The target is bacterial translation initiation factor IF-3, which helps the ribosome begin protein synthesis. Its binding site combines strands, nearby loops and one face of a helix.

Target sequence: MEDREVRINNRIRAREVRLIGVEGEQLGIVPFFEALRKAEEYGLDLVEVGSNANPPVCRIMDYGKFKYQRKKKQQEARRNQVVSQLKEVKIRYKTDEHDLQTKIRQARGFLMDGHKVKFLMYFRGREVAFVNLGHQTMERVAAEMMDVATLDKPPKMEGRQLAMYLASKGVVKRRPEGTDAEDED

Starting design, a three-helix minibinder of 68 residues: PPLSPAERARREERREFLLELIEIMVRQRGDRFTEDDVLEAVEIYEVMFDQDFDREEALAFWERLRRR

In silico complex, binder last:
């Protein structure tokens, strides 16, 4: 994950490439040497940005700038250990109200910290017959969180799991903007 | 300052490009295209275009494609 080398120019091993131009425009699938020549016309590099695709995806751009910006971004990620994460919260279609409110409170905490929340409802065996009840529970949960979240993906069955995704509206401050320190909480 | 209509359209096209690329790689590589590959594609996209992309959105899209 850390330091995957990117091939450029004559180190790219492909007959054809999916070419992205200087401005990010998609130029289609072209012969490799045509792409390389076009990069040379701009005084730039041909950079293999999508080696997993066939044909590989290449972009005409300044590799030195790309490499520097990528290194800078990786260093910032290492220094900043707080990253928006996808947090999972598991509930059942028959979760009682007390336990449900506990799960909602947990999810609110994650959302207020800037994370995303995936609610999961797993159905065992014949419990899949209760999917409609599960949907109702998920819709209620979403409604209770619209002050701190947006509904990223509505409840949908993924195999035997009902999944719903909530996106944070941003990190929520503990004090109103413009007030003094938090000594009054 | 606010982005021009052309700049907004270009940014949207770049977002759609990343999603299309993930779709292509899933179709071509199946299970060999992993979560780490998705995150790397997002990282490269963000550096290449100087434009953020939500990692959870990319991962959710990838997960949806894998289950077909």
């Amino acid at each position: 994950m850390e330091d995957r080398e990117v091939r450029i120019n004559n180190r790219i091993r492909a007959r054809e490439v999916r070419l992205i131009g200087v401005e990010g425009e998609q130029l289609g699938i072209v012969p490799f040497f045509e792409a390389l020549r076009k990069a040379e016309e701009y005084g730039l590099d041909l950079v293999e940005v999508g080696s997993n695709a066939n044909p590989p995806v290449c972009r005409i751009m300044d590799y030195g700038k790309f490499k520097y910006q990528r290194k800078k971004k990786q260093q910032e990620a290492r220094r900043n250990q707080v990253v928006s994460q996808l947090k999972e919260v598991k509930i059942r279609y028959k979760t009682d109200e007390h336990d449900l409110q506990t799960k909602i409170r947990q999810a609110r905490g994650f959302l207020m910290d800037g994370h995303k929340v995936k609610f999961l409802m797993y159905f065992r065996g014949r419990e899949v017959a209760f999917v409609n009840l599960g949907h109702q529970t998920m819709e209620r949960v979403a409604a209770e969180m619209m002050d701190v979240a947006t509904l990223d993906k509505p409840p949908k069955m993924e195999g035997r799991q009902l999944a719903m995704y909530l996106a944070s509206k941003g990190v929520v401050k503990r004090r109103p903007e413009g007030t003094d320190a938090e000594d009054e909480d | 300052p606010p982005l021009s209509p052309a700049e907004r359209a270009r940014r949207e096209e770049r977002r759609e490009f990343l999603l299309e690329l993930i779709e292509i790689m899933v179709r071509q590589r199946g299970d060999r295209f992993t979560e780490d590959d998705v995150l790397e594609a997002v990282e490269i996209y963000e550096v290449m275009f100087d434009q953020d992309f939500d990692r959870e959105e990319a991962l959710a899209f990838w997960e949806r494609l894998r289950r077909r």

On the target, the strands present Ile20, Val49, Val57 and Met61, the loops include Gly24 and Asn52 to Asn54, and the helix carries Phe66, Arg70, Lys73 and Gln74. All structures and binding outcomes here come from computation, and none has been measured. Each step makes a mutation in the incumbent, the best binder so far, and is judged against it.

Problem: What does Glu43Trp, in the binder's second helix, do?

Solution: Predicted affinity falls. Glu43 lies against target Arg70 and Gln74, forming a salt bridge with the arginine and a hydrogen bond with the glutamine. With tryptophan, the binder cannot be placed confidently. A bulky, uncharged ring is probably a poor partner for this polar patch.

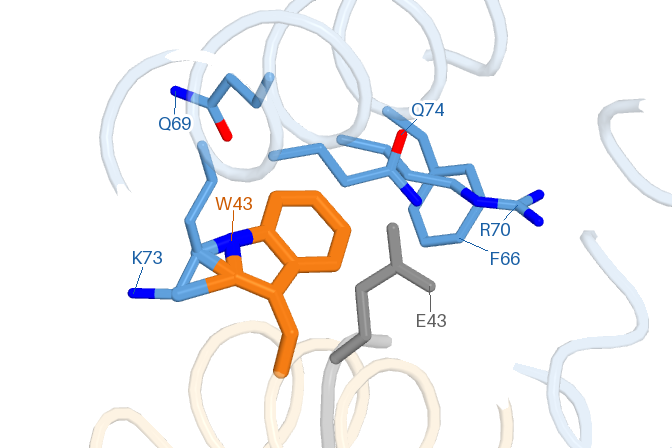
Glu43Trp near target Arg70, Lys73 and Gln74, with the old side chain gray, the new one orange and target residues blue. Here and below, any dashes link polar atoms that lie close in one sampled model; the text follows the consensus of the predictions, so the two can differ.

Problem: How does Glu40Ala, in the same helix, fare?

Solution: It underperforms in silico. Glu40 forms salt bridges with target Arg4 and Arg70, which a methyl group cannot do. The variant has no reliable pose, and the missing charge is a likely cause.

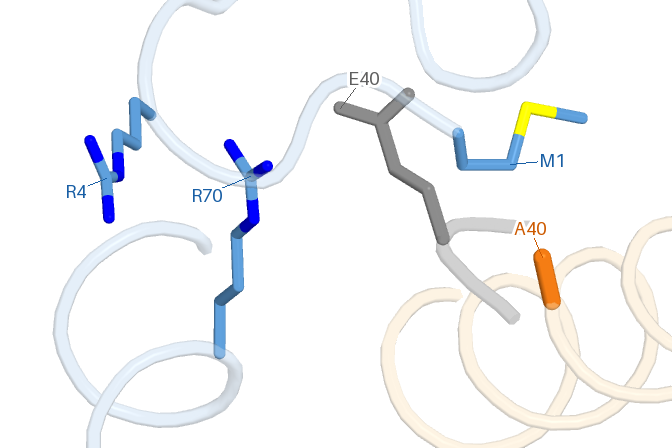
Glu40Ala with target Met1, Arg4 and Arg70.

Problem: What follows from Arg67Leu, near the end of the third helix?

Solution: The design is about level by the score. Neither side chain keeps steady contact with the target, so trading charge for a hydrophobic group here seems to matter little.

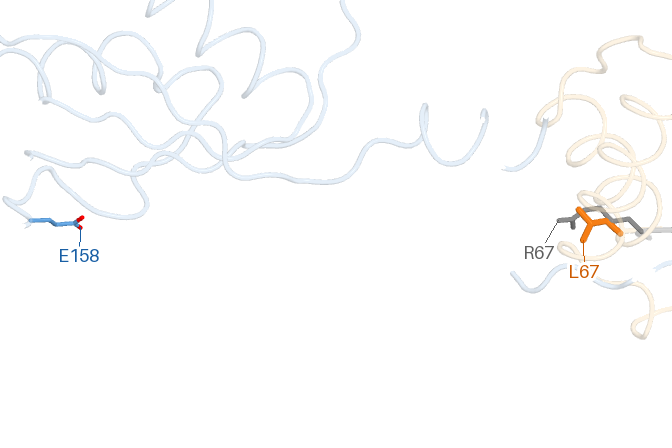
Arg67Leu with target Glu158.

Problem: What is the effect of Arg29His, at the end of the first helix?

Solution: The variant is inferior by the score. Arg29 rests against target Asn52 and hydrogen-bonds to it, whereas the histidine design yields no trustworthy pose. The shorter ring may be unable to reproduce arginine's reach and bonding geometry.

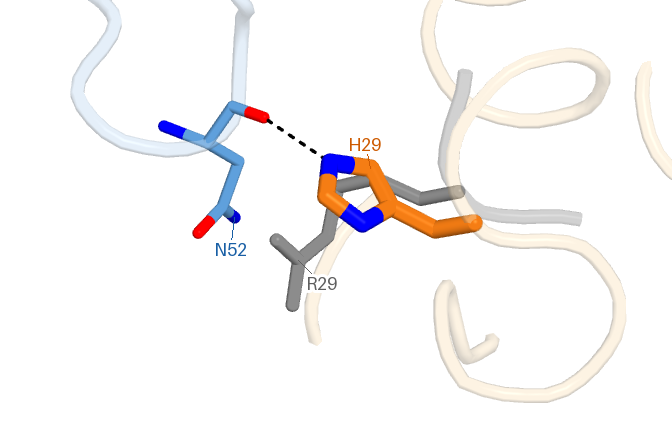
Arg29His with target Asn52.

Problem: What happens with Ala41Gln, in the second helix?

Solution: Predicted affinity rises sharply. Ala41 has no steady target contact, but glutamine reaches the backbone of target Val49 and forms a hydrogen bond. Elsewhere, binder Met25 gains contact with target Gly50, and binder Asp52 loses its salt bridge to target Lys73. Satisfying a backbone group on the strand plausibly drives the gain. This design becomes the incumbent.

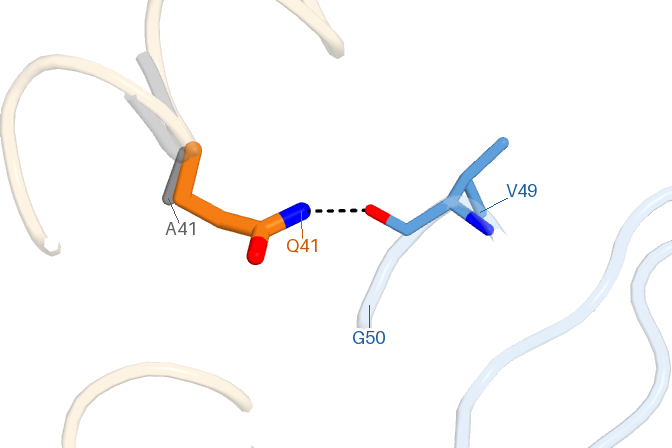
Ala41Gln with target Val49 and Gly50, the old binder laid onto the new pose.

Problem: How does Glu56Ala, in the third helix, compare?

Solution: Predicted affinity is essentially unchanged. Position 56 has no lasting contact with the target before or after, so there is apparently little to lose. Glu56 stays.

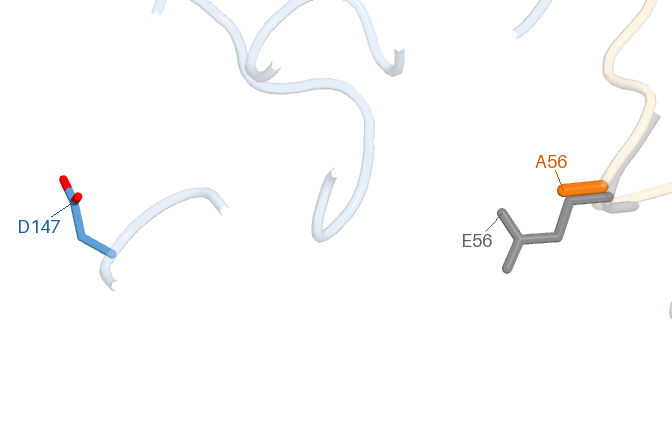
Glu56Ala with target Asp147.

Problem: What comes of Phe17Asn, in the first helix?

Solution: It underperforms badly in silico. Phe17 lies against target Ile20 and Gln26, and with asparagine the model finds no convincing placement. A small polar amide probably cannot replace the broad nonpolar face that covers the isoleucine.

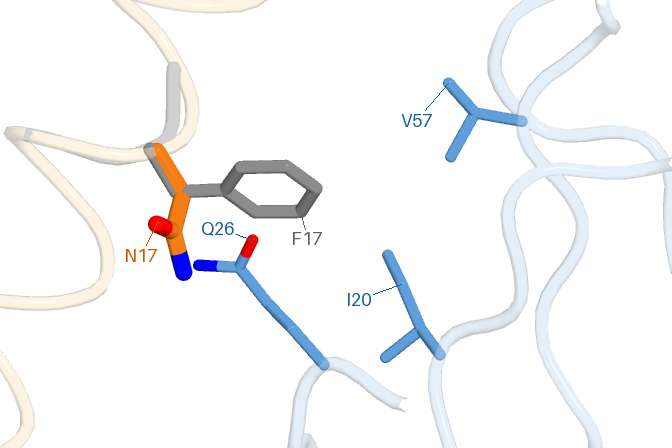
Phe17Asn with target Ile20, Gln26 and Val57, the variant laid onto the earlier design's pose.

Problem: What does Met25Ser, also in the first helix, do?

Solution: It is superior by the score. Met25 touches target Gly50, Asn52 and Ala53, while serine touches only Asn52. However, binder Phe17 regains contact with target Val57, binder Ile24 meets target Ala53, and binder Glu20 forms a salt bridge with target Arg18. Binder Glu40 loses its bridge to target Arg4. A small neutral side chain may let the helix settle more favorably against the target. Ser25 joins Gln41 in the incumbent.

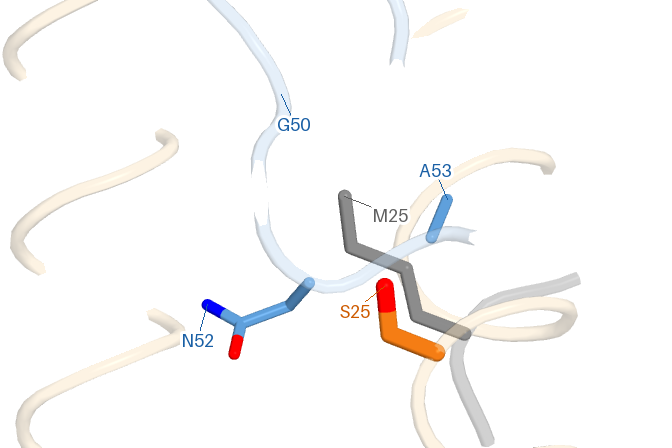
Met25Ser with target Gly50, Asn52 and Ala53.

Problem: How does Phe49Tyr, at the end of the second helix, fare?

Solution: It outperforms the incumbent in silico. The phenylalanine touches target Ile20, whereas the tyrosine lies against target Gly24. Glycine leaves room for a ring to approach the backbone, and the hydroxyl may suit this loop, though no new hydrogen bond appears to explain the gain. Tyr49 is carried forward.

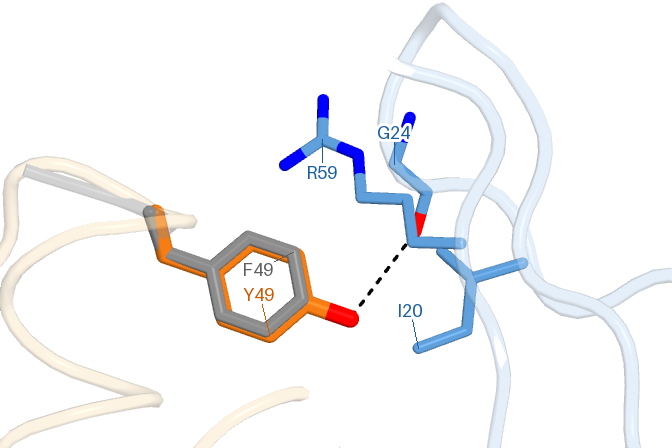
Phe49Tyr with target Ile20, Gly24 and Arg59.

Problem: What is the result of Phe33Tyr, in the loop after the first helix?

Solution: Predicted affinity holds about steady. Either ring rests against target Asn52, and the hydroxyl adds no evident interaction. The incumbent keeps Phe33.

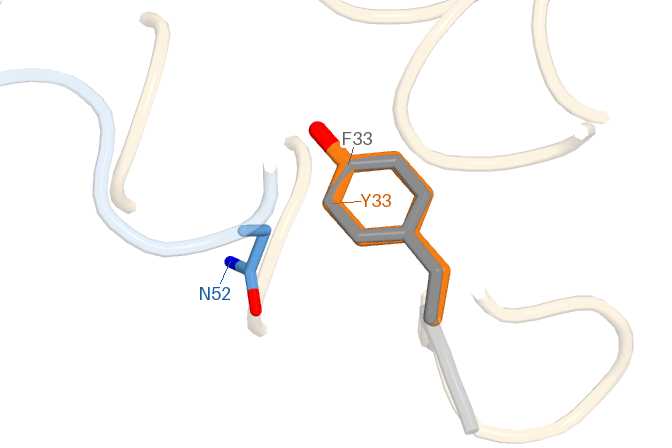
Phe33Tyr with target Asn52.

Problem: What happens with Gln41Glu, in the second helix?

Solution: Predicted affinity falls steeply. The hydrogen bond to the backbone of target Val49 gives way to one with target Asn52. Binder Leu21 also loses contact with target Val57, as does binder Met48 with target Phe66. Glutamate matches glutamine in size but cannot donate a hydrogen bond, so the position appears to need the neutral amide, whose role alanine cannot fill either.

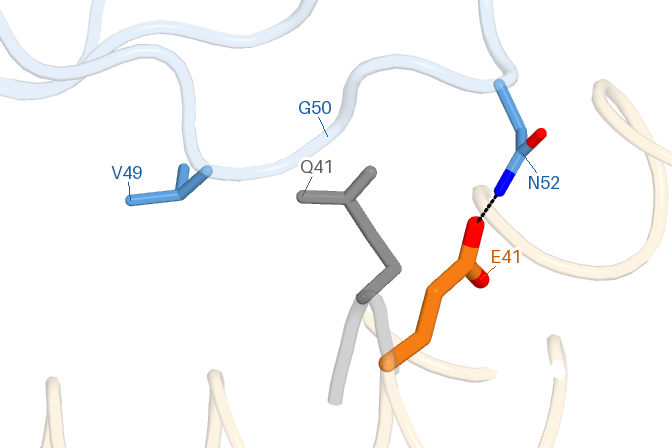
Gln41Glu with target Val49, Gly50 and Asn52.

Problem: How does Asp52Glu, in the loop after the second helix, compare?

Solution: It is inferior by the score. Asp52 has no steady target contact in the incumbent, and the longer glutamate forms a salt bridge with target Lys73. The contacts do not explain the decline, but they show that an added ion pair need not improve a design.

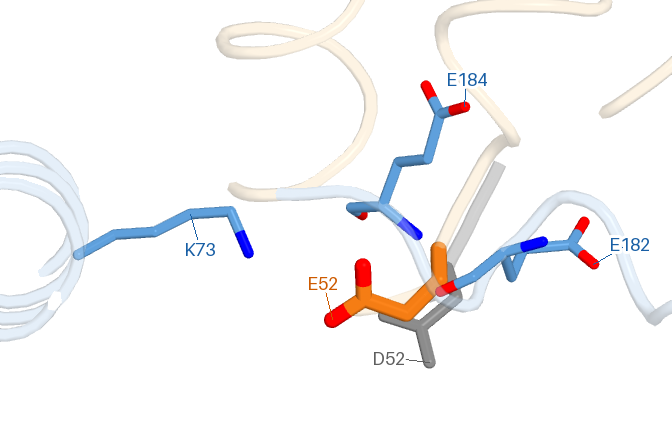
Asp52Glu with target Lys73, Glu182 and Glu184, the old binder laid onto the new pose.

Problem: What follows from Gln28Glu, in the first helix?

Solution: The variant roughly ties with the incumbent in silico. Glutamate still lies against target Asn54 but lacks glutamine's hydrogen bond to that residue's backbone. The bond seems to contribute little, in contrast to the one at binder position 41. Gln28 stays.

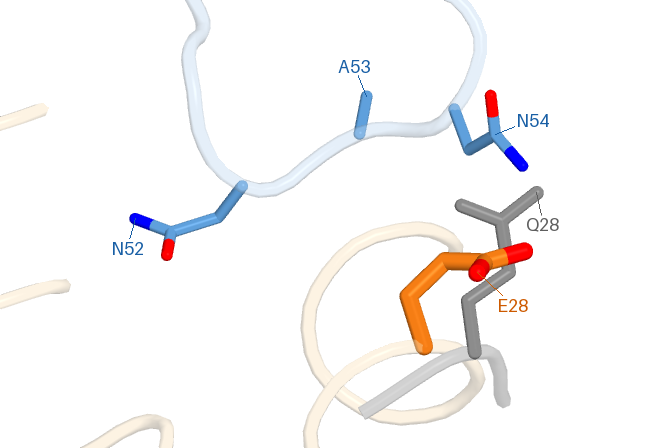
Gln28Glu with target Asn52, Ala53 and Asn54.

Problem: What is the effect of Ser25Asp, in the same helix?

Solution: It is far inferior by the score. Aspartate keeps serine's contact with target Asn52 and adds a hydrogen bond to the backbone of target Ala53, while binder Met48 loses contact with target Phe66. Holding a charge against this loop may cost more in lost hydration than the bond repays. Serine, which also beats methionine, is both small and neutral.

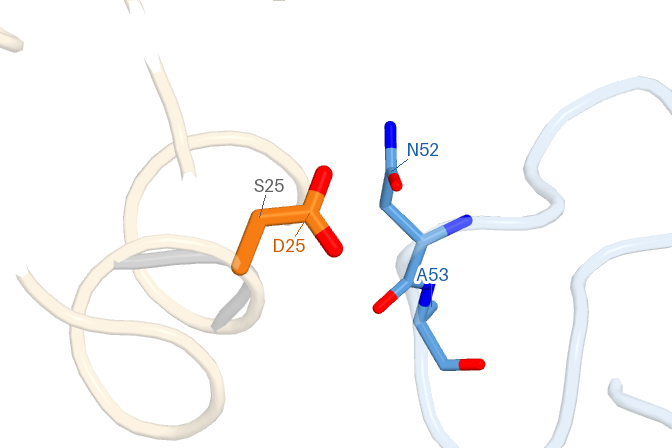
Ser25Asp with target Asn52 and Ala53, the old binder laid onto the new pose.

Problem: What does Arg29Lys, at the end of the first helix, do?

Solution: Predicted affinity falls. Like arginine, lysine touches target Asn52 and hydrogen-bonds to it, so the contacts offer no clear reason. Since histidine also does worse, arginine's long side chain and flat guanidinium group may matter beyond charge alone.

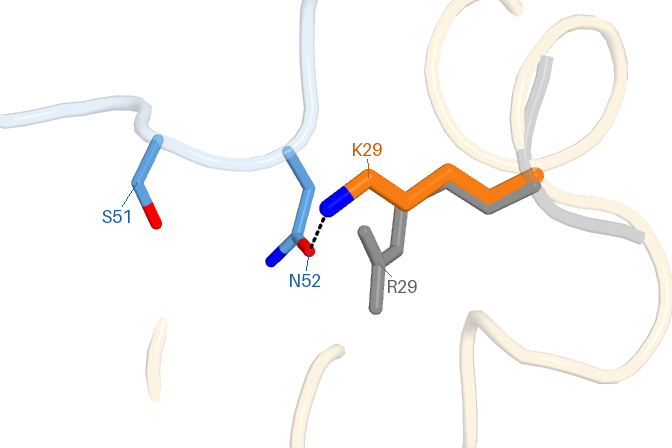
Arg29Lys with target Ser51 and Asn52, the old binder laid onto the new pose.

Problem: How does Ile24Ala, in the first helix, fare?

Solution: It is about even by the score. Ile24 sits against target Ala53, while alanine only grazes that residue and target Asn52. Binder Gln28 loses its hydrogen bond to the backbone of target Asn54, and binder Glu43 no longer lies closely against target Arg70, although their salt bridge survives. These losses appear tolerable. Ile24 is retained.

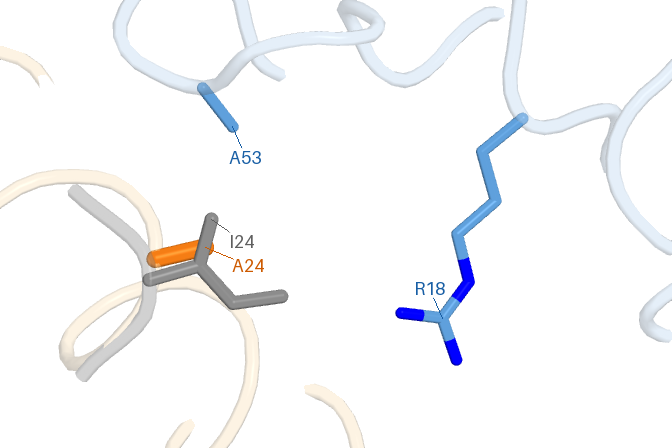
Ile24Ala with target Arg18 and Ala53.

Problem: What comes of Glu43Gly, in the second helix?

Solution: It underperforms by a wide margin in silico. Glycine keeps none of the glutamate's contacts with target Arg70 and Gln74. Binder Leu21 and Met48 also lose touch with target Val57 and Phe66, respectively. Binder Glu40 now lies against target Arg4, and binder Asp52 bridges to target Lys73, without making up the deficit. Glycine may weaken the helix, but tryptophan also does worse here, which points to the glutamate's polar interactions.

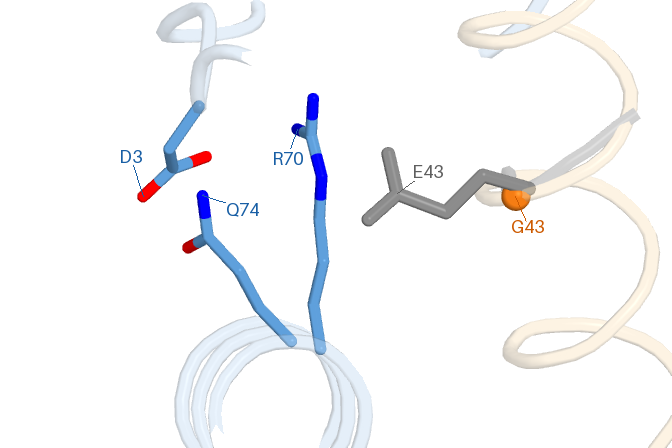
Glu43Gly with target Asp3, Arg70 and Gln74.

Problem: What happens with Phe33Leu, in the loop after the first helix?

Solution: Predicted affinity falls. Leucine still touches target Asn52, but binder Leu21 loses contact with target Val57, and binder Gln28 loses its hydrogen bond to the backbone of target Asn54. As tyrosine is tolerated, an aromatic ring here may help hold the first helix in position.

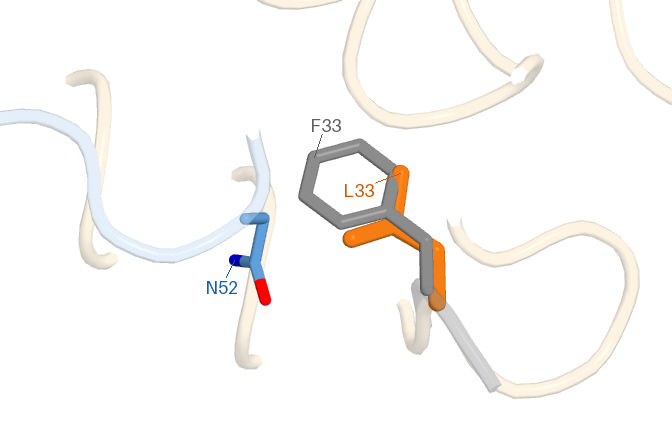
Phe33Leu with target Asn52.

The best design overall carries Ala41Gln, Met25Ser and Phe49Tyr. It is far superior to the start by the score, and its interface is predicted with confidence.

Final sequence: PPLSPAERARREERREFLLELIEISVRQRGDRFTEDDVLEQVEIYEVMYDQDFDREEALAFWERLRRR

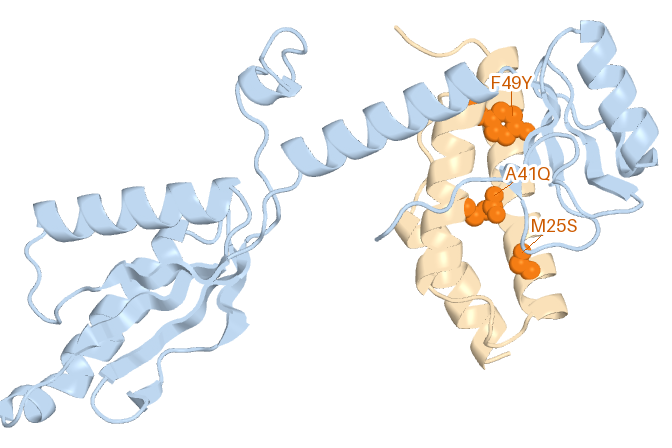
The whole final complex, with the target pale blue, the binder pale orange and the side chains that differ from the start as orange spheres.

Against the target's strands, the predictions favor an aromatic ring at binder position 17, covering target Ile20 and Val57, and a neutral glutamine at 41, bonding to the backbone of target Val49. Binder Leu21, Ile44, Val47 and Met48 supply further nonpolar contact with target Val49, Val57, Met61 and Phe66, although these binder positions remain untested. Beside target Gly24, tyrosine is preferred to phenylalanine at binder position 49.

Around target Asn52, the predictions favor a small neutral serine at binder position 25, arginine at 29 and an aromatic ring at 33. Facing the target's helix, they favor glutamates at binder positions 40 and 43 to pair with target Arg70. Binder positions 24, 28, 56 and 67 tolerate the substitutions tried.

The changes to avoid, as modelled, are negative charge at binder positions 25 and 41, loss of the ring at 17 or 33, and replacement of Arg29, Glu40 or Glu43. A new hydrogen bond or salt bridge does not ensure higher predicted affinity, especially when nonpolar contacts slip elsewhere.